How can a nanobody grip a surface where exposed hydrophobic side chains lie among charged groups, amides and stretches of backbone? It must cover the greasy parts without leaving polar groups buried and unpaired. This is the problem posed by a site spanning helices, loops and strands on a DUF1273 family protein from Eubacteriales.

Target sequence: MQTKTCCVTGHRNISDQQLPLVKQQLQEAVQQAIADGYTRFLSGFANGADLIFAAVVADAKAQNPELLLEAAIPYEGRLNSKHADFYPLLQTCDSVYVACEQYVSSCFMKRNRYMVEASQRIIAVYDGRKSGGTFHTIRYAHKLEREIQFIRI

Starting nanobody: EVQLVESGGGLVQAGGSLRLSCAASGFTSSIRITDWYRQAPGKQRVVVASINTEDTTHYSNSVKGRFTISRDNAKNTVYLQMNSLKPEDTAVYYCAAWMIIPSGLHLIKYWGQGTQVTVSS

Computed backbone of the complex, before any changes:
Amino acid sequence: MQTKTCCVTGHRNISDQQLPLVKQQLQEAVQQAIADGYTRFLSGFANGADLIFAAVVADAKAQNPELLLEAAIPYEGRLNSKHADFYPLLQTCDSVYVACEQYVSSCFMKRNRYMVEASQRIIAVYDGRKSGGTFHTIRYAHKLEREIQFIRI
Amino acid sequence: EVQLVESGGGLVQAGGSLRLSCAASGFTSSIRITDWYRQAPGKQRVVVASINTEDTTHYSNSVKGRFTISRDNAKNTVYLQMNSLKPEDTAVYYCAAWMIIPSGLHLIKYWGQGTQVTVSS
């Protein structure tokens, strides 16, 4: 049986004013995914939407021990993150995907494609811009006919 | 395909020190991150310290300044030096390692069996 998998894509910069709303909407989206039978959640562990989503799922795991959180890391060097939330949230993961051994620019795209390919639902924290990693990930999700739920910022 | 064995736990008076060891055997060259966790009675297991292959360390706020994580690659061992111990440090301490599996695409976490630390007042 295919595990129902949900991932997040979204911008790395979320203003302090938007942060409470984005967190609330991510909480609602994760709870809806759980109610819809999703048990595996993927985050790219980038600053912004990715780490907020990871924190929301980590909190949900306390009440739902069957849930799985996976980090999808573009290259091994990103495991040296200085972000205060990175290591505490990483320790809540059940697995870590690493797209590349060493940095090349395509590592981010390879990581993002892995997440979309593994997922049936994409939660997108998105401002509508037609450039950048979030935009291209959304386009790839459309190409693969994945369900996309938007959190507009 | 790694085994992690913790040692060095025991009973100690408040203000004392202990040094925990996590000895790794098997495919130890695949380890990327080693963590120390602790689980107090009735509580969730939480990370207290982490070290990676570049000796970058992270500590929880509750132990920062008192605990030091280090590693000795020649012995395939990671240490947790615990100073100024308090009764609230009483817990089972677990070593965990994130390892690259042979495919090179995933890290999997492996756990040790745990070692008890009891700090009396």

Every structure and binding outcome here is a computed prediction, and none is measured. Each variant carries substitutions in the binder and is compared with the running best, initially the starting nanobody.

Q: What happens to binding when asparagine 52, in CDR2, is changed to threonine?

A: It likely goes up. Asn52 hydrogen-bonds to target Asn80 and Tyr87. Threonine keeps the first bond and packs against both residues, while binder Thr56 gains contact with Asn80. The closer fit of a compact, branched side chain may outweigh the lost bond. Thr52 is carried forward.

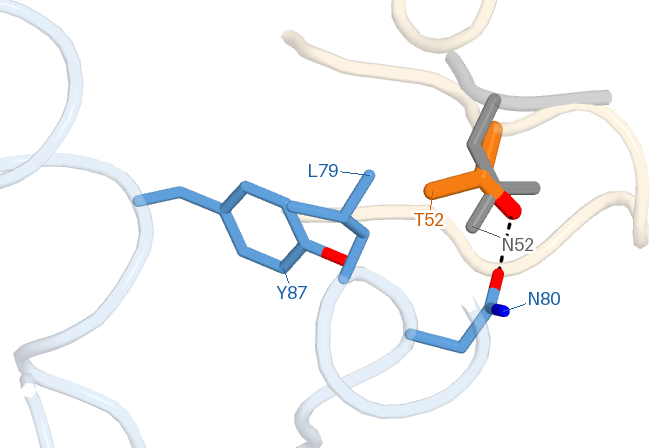
Asparagine 52 (old side chain, gray) to threonine (new, orange), with target Leu79, Asn80 and Tyr87 in blue. These views use one predicted model apiece and draw its polar contacts as dashes; the description keeps to bonds found in a majority of the models.

Q: Assume threonine 56 to valine is introduced in CDR2. Is binding predicted to drop?

A: No, it is predicted to stay about level. Valine still rests against target Asn80 and also reaches Lys82, but binder Glu54 loses its hydrogen bond to Asn80. The gain and loss may cancel, and Thr56 stays.

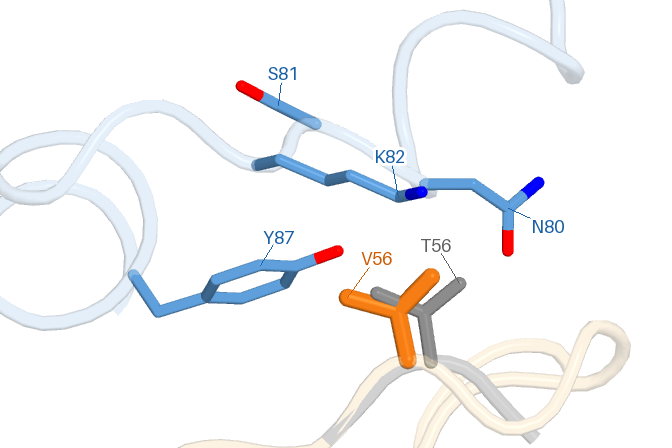
Threonine 56 to valine, with target Asn80, Ser81, Lys82 and Tyr87.

Q: Is the variant combining histidine 58 to methionine in CDR2 with tryptophan 98 to methionine in CDR3 better, worse or tied?

A: Far worse, by prediction. His58 hydrogen-bonds to the backbone of target Ala84 and lies against Tyr87 and Pro88, while Trp98 covers target Leu90, Cys93, Ser95 and Val96. The variant cannot be placed reliably on the target, so its contacts are unknown, and neither substitution alone can be blamed.

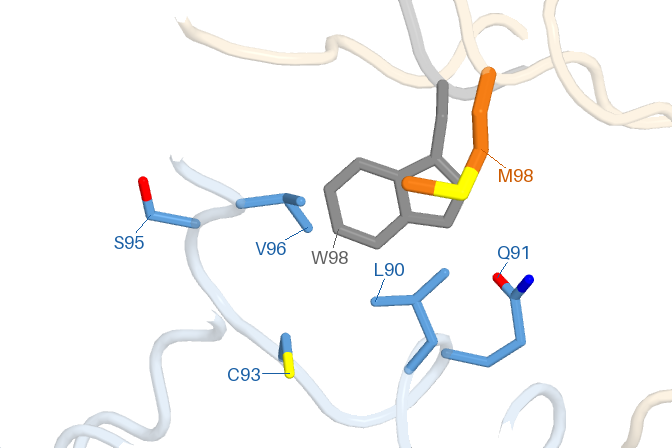
Tryptophan 98 to methionine, with target Leu90, Cys93, Ser95 and Val96.

Q: Does the histidine 106 to glycine variant, altered in CDR3, bind more tightly than the running best?

A: No, predicted binding is weaker. His106 sits against target Val96 and Tyr97, whereas glycine only grazes that strand. Lost packing and a more flexible loop probably cost more than binder Ile100 gains by contacting target Glu76.

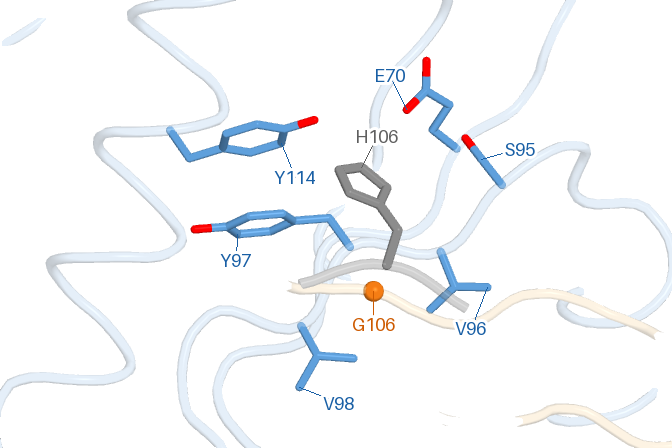
Histidine 106 to glycine, with target Val96, Tyr97, Val98 and Tyr114.

Q: Do tryptophan 98 to tyrosine and histidine 106 to methionine together weaken or strengthen the association?

A: They are expected to weaken it. Tyr98 touches target Leu90 and hydrogen-bonds to its backbone, but gives up tryptophan's contacts with Cys93, Ser95 and Val96. Met106 keeps target Val96 and loses Tyr97. Thinner coverage of the strand is a plausible cause, though the two effects cannot be separated.

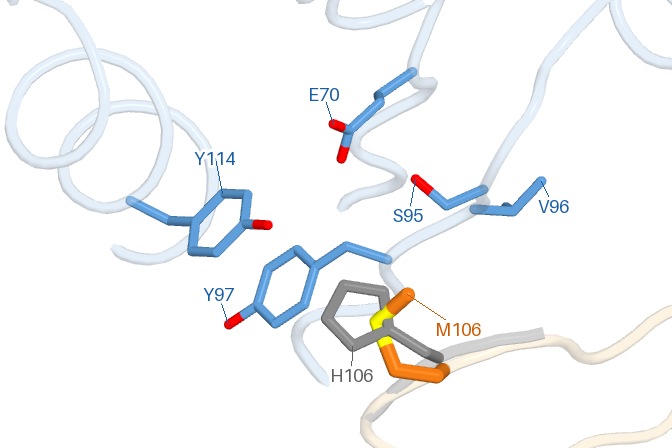
Histidine 106 to methionine, with target Val96, Tyr97 and Tyr114.

Q: What happens to binding in the tryptophan 98 to valine variant?

A: It likely falls sharply, and no dependable bound arrangement emerges. Valine is presumably too small to span the target from Leu90 to Val96 as the indole ring does, which suggests that hydrophobicity alone is not enough here.

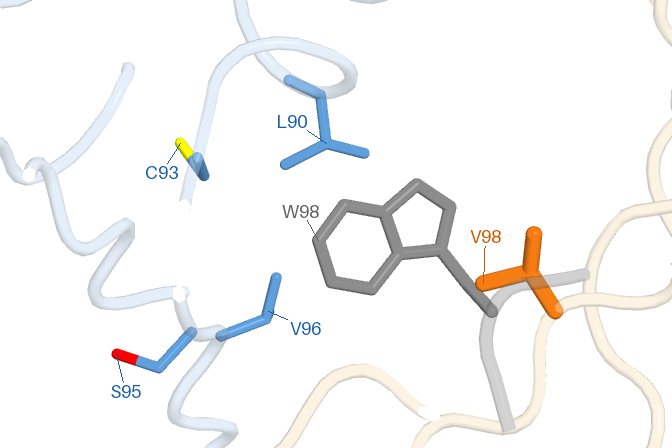
Tryptophan 98 to valine, with target Leu90, Cys93, Ser95 and Val96.

Q: Suppose threonine 52 is changed to histidine. Is binding predicted to drop?

A: Yes, it is predicted to drop. Histidine stays against target Tyr87 and bonds to the backbone of Leu79, and binder Asp35 gains a hydrogen bond to Tyr87. However, threonine's bond and packing with target Asn80 disappear, and the new bonds apparently do not compensate.

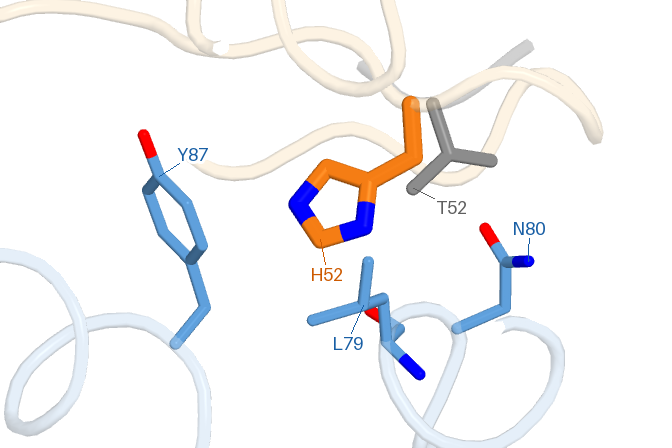
Threonine 52 to histidine, with target Leu79, Asn80 and Tyr87.

Q: Which tag fits arginine 32 to leucine, in CDR1: better, worse or tie?

A: Worse, as modelled. Arg32 forms a salt bridge with target Glu76. Leucine touches Glu76 and Leu79 but offers the carboxylate no opposite charge, a likely reason for the decline. Elsewhere, binder His106 gains a hydrogen bond to target Tyr114, while binder Tyr37 and Leu107 lose their packing against target Gln91 and Leu79, respectively.

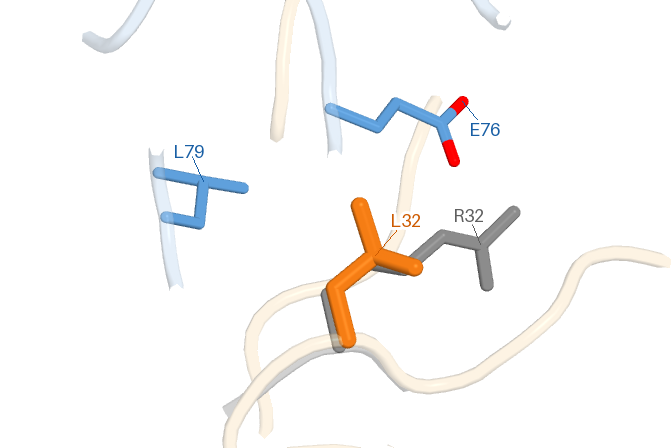
Arginine 32 to leucine, with target Glu76 and Leu79.

Q: Does the histidine 58 to tryptophan variant hold the target more tightly than the running best?

A: Yes, it is predicted to bind far more tightly. Tryptophan preserves histidine's hydrogen bond to the backbone of target Ala84 and its contacts with Tyr87 and Pro88, and now packs against Ala84 too. The indole offers a ring NH on a broader face, so it probably buries more surface without sacrificing the bond. Trp58 joins Thr52 in the running best.

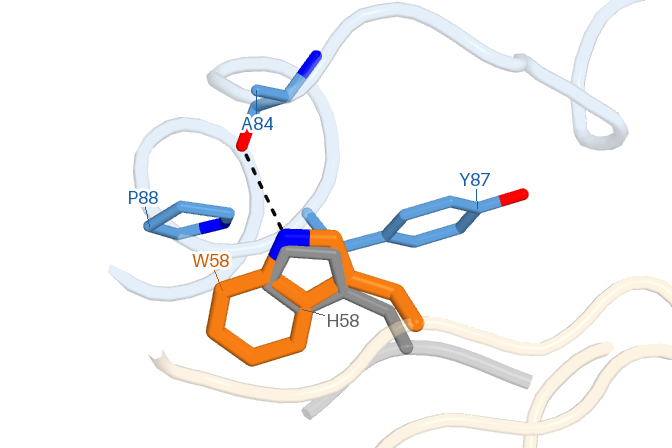
Histidine 58 to tryptophan, with target Ala84, Tyr87 and Pro88.

Q: Does pairing threonine 52 to aspartate with leucine 107 to isoleucine, in CDR3, weaken or strengthen the association?

A: It greatly weakens the predicted association, leaving no trustworthy model of the complex. Leu107 normally nestles against target Leu79, Val96 and Val98 and pairs its backbone with Val96. Branching nearer the backbone could disturb that fit, and aspartate could bury a charge beside target Asn80 and Tyr87. Either or both may be responsible.

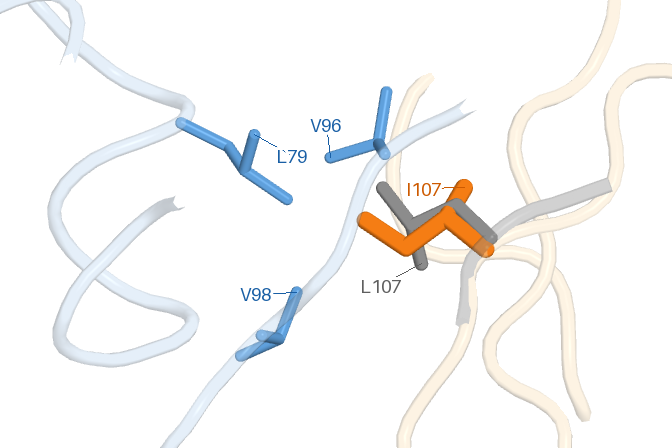
Leucine 107 to isoleucine, with target Leu79, Val96 and Val98.

Q: What happens to binding on changing tryptophan 58 to methionine?

A: It likely goes down a long way. Methionine retains target Tyr87 but loses Pro88 and Ala84, including the backbone bond, which its side chain cannot donate. Binder Ser50 also loses contact with Tyr87. New hydrogen bonds from binder Asp35 and Lys109 to target Gln91 seem a poor exchange.

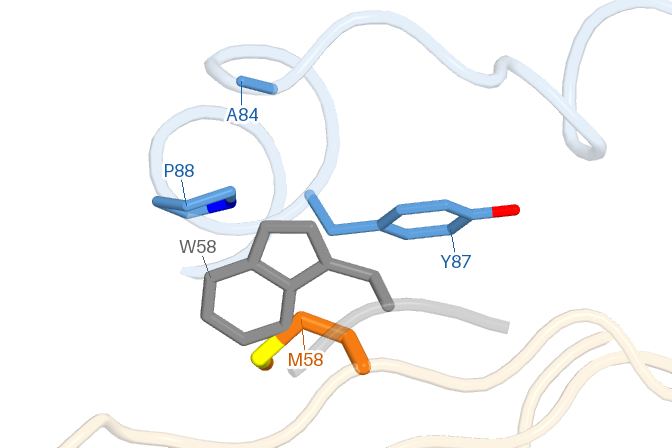
Tryptophan 58 to methionine, with target Ala84, Tyr87 and Pro88.

Q: Assume threonine 52 to asparagine is introduced, with Trp58 now present. Is binding predicted to drop?

A: Yes, it is predicted to drop steeply. Asparagine bonds to target Asn80 and Tyr87 but no longer packs against Tyr87, although binder Ile33 now does. Binder Arg32 and Thr56 lose their packing against target Glu76 and Asn80, respectively. Again, the surrounding fit appears to matter more than an extra hydrogen bond.

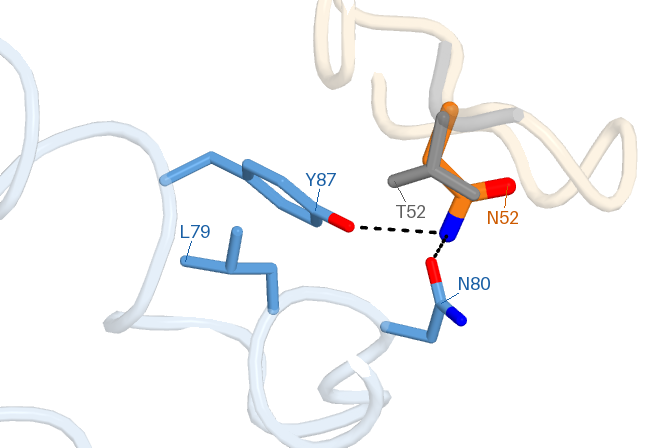
Threonine 52 to asparagine, with target Leu79, Asn80 and Tyr87.

Q: Better, worse or tie: how does isoleucine 100 to tyrosine fare together with leucine 105 to proline, both in CDR3?

A: Better, by prediction. Ile100 hardly reaches target Glu76, whereas tyrosine hydrogen-bonds to it and lies against both Glu76 and Val98. Pro105 keeps leucine's contact with target Tyr97 and its backbone bond with Val98. The new contacts point to tyrosine, but proline may stiffen the loop, so credit cannot be assigned. Both are carried forward.

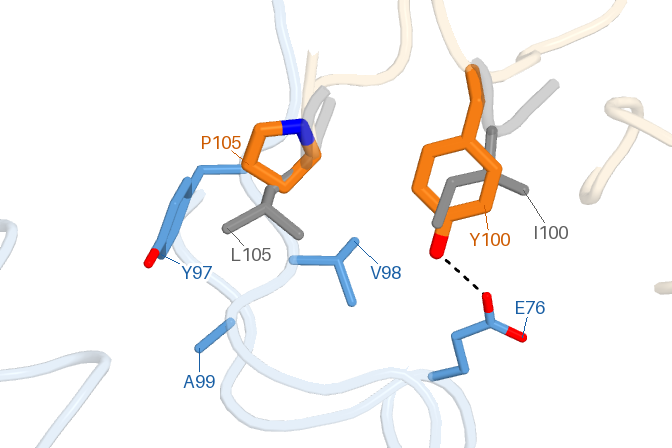
Isoleucine 100 to tyrosine and leucine 105 to proline, with target Glu76, Tyr97 and Val98.

Q: Does the proline 105 to alanine variant bind more tightly than the running best?

A: No, predicted binding is essentially unchanged. Alanine also touches target Tyr97 and makes the backbone bond with Val98, suggesting that the proline ring is dispensable. Pro105 stays.

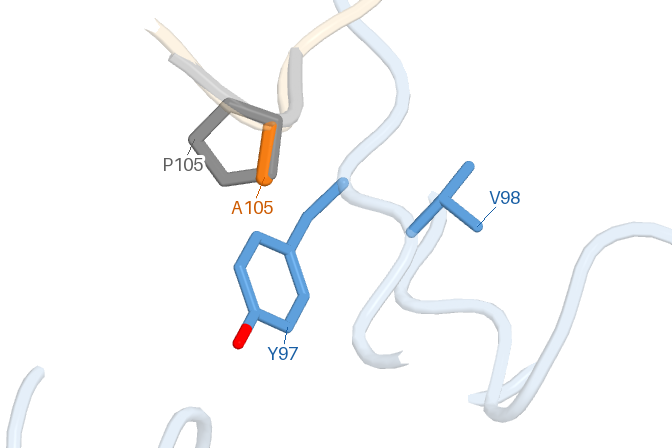
Proline 105 to alanine, with target Tyr97 and Val98.

Q: Does threonine 28 to valine, in CDR1, weaken or strengthen the association?

A: It is expected to do neither. Neither residue makes lasting contact with the target, so trading a hydroxyl for a methyl probably matters little. Thr28 stays.

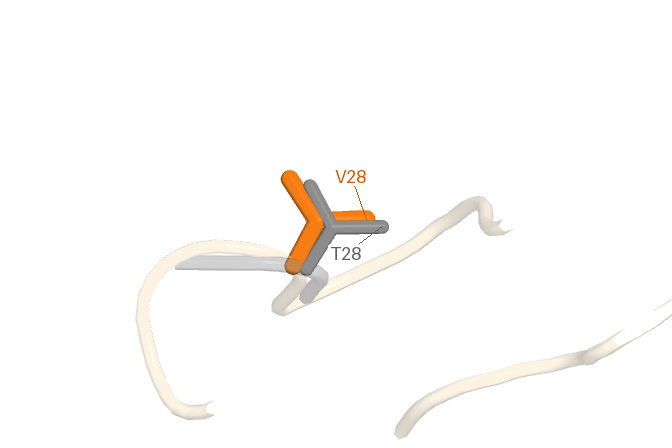
Threonine 28 to valine, with no target residue near enough to draw.

Q: What happens to binding when arginine 32 to glutamine is combined with threonine 56 to serine?

A: It likely goes down. Glutamine loses the salt bridge and only brushes target Glu76 and Leu79, against which arginine packs. Serine still touches target Asn80 but lacks the hydrogen bond that Thr56 makes to it in the running best. Either loss could contribute.

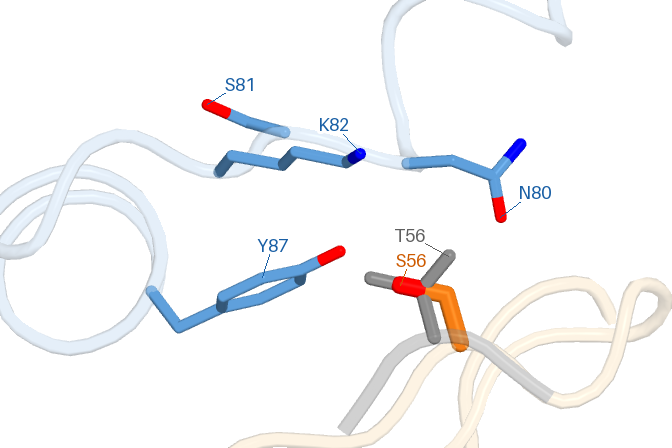
Threonine 56 to serine, with target Asn80, Ser81, Lys82 and Tyr87.

Q: Suppose tryptophan 98 is changed to glutamine. Is binding predicted to drop?

A: Yes, it is predicted to drop heavily. Trp98 here covers target Leu90 and the stretch from Cys93 to Val96, while glutamine merely skims Leu90, Gln91 and Val96. Binder Arg32 also loses its packing against target Leu79. A flexible polar chain seems unable to replace the broad ring.

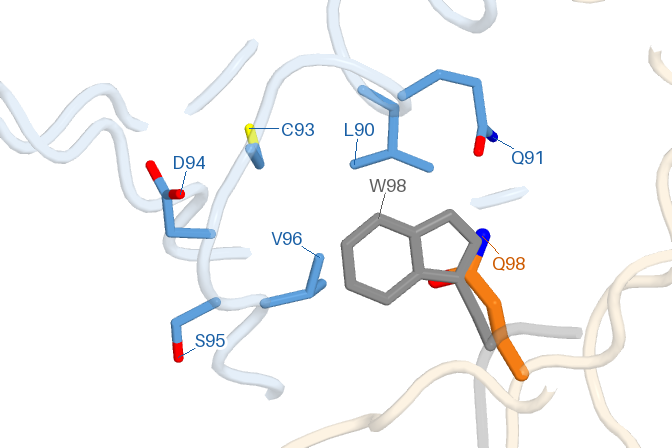
Tryptophan 98 to glutamine, with target Leu90, Gln91 and Cys93 through Val96.

The best design overall combines asparagine 52 to threonine, histidine 58 to tryptophan, isoleucine 100 to tyrosine and leucine 105 to proline. It is predicted to bind far better than the start, and its interface is modelled with confidence.

Final nanobody: EVQLVESGGGLVQAGGSLRLSCAASGFTSSIRITDWYRQAPGKQRVVVASITTEDTTWYSNSVKGRFTISRDNAKNTVYLQMNSLKPEDTAVYYCAAWMYIPSGPHLIKYWGQGTQVTVSS

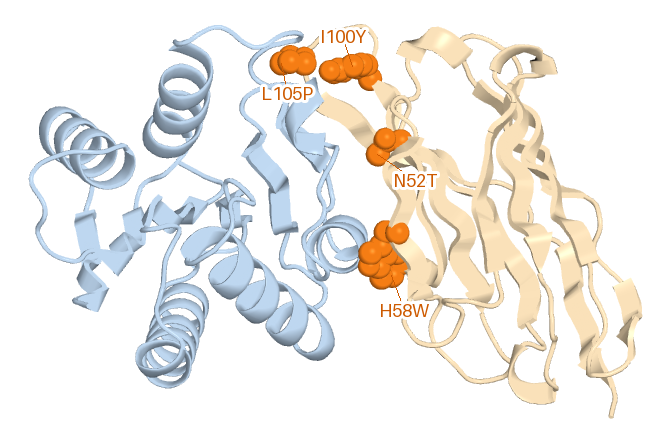
The final complex, with the target pale blue, the binder pale orange and side chains differing from the start as orange spheres.

The predictions favor a binder anchored by two tryptophans: Trp58 against target Tyr87 and Pro88, bonded to the Ala84 backbone, and Trp98 across target Leu90 and Cys93 to Val96. They also favor a compact threonine at binder position 52, which both bonds and packs at target Asn80, and a positively charged Arg32 facing target Glu76. Binder Tyr100 engages the same glutamate, though its benefit is seen only alongside a substitution at 105.

Along the target's Val96 to Val98 strand, the favored binder makes backbone bonds through positions 105 and 107 and packs with His106 and Leu107. Alanine at 105 is tolerated, as is valine at 28 or 56. The predictions argue against smaller side chains at 98, methionine at 58, asparagine or histidine at 52, glycine at 106 and loss of the charge at 32. On this surface, an added hydrogen bond seldom appears to repay lost packing.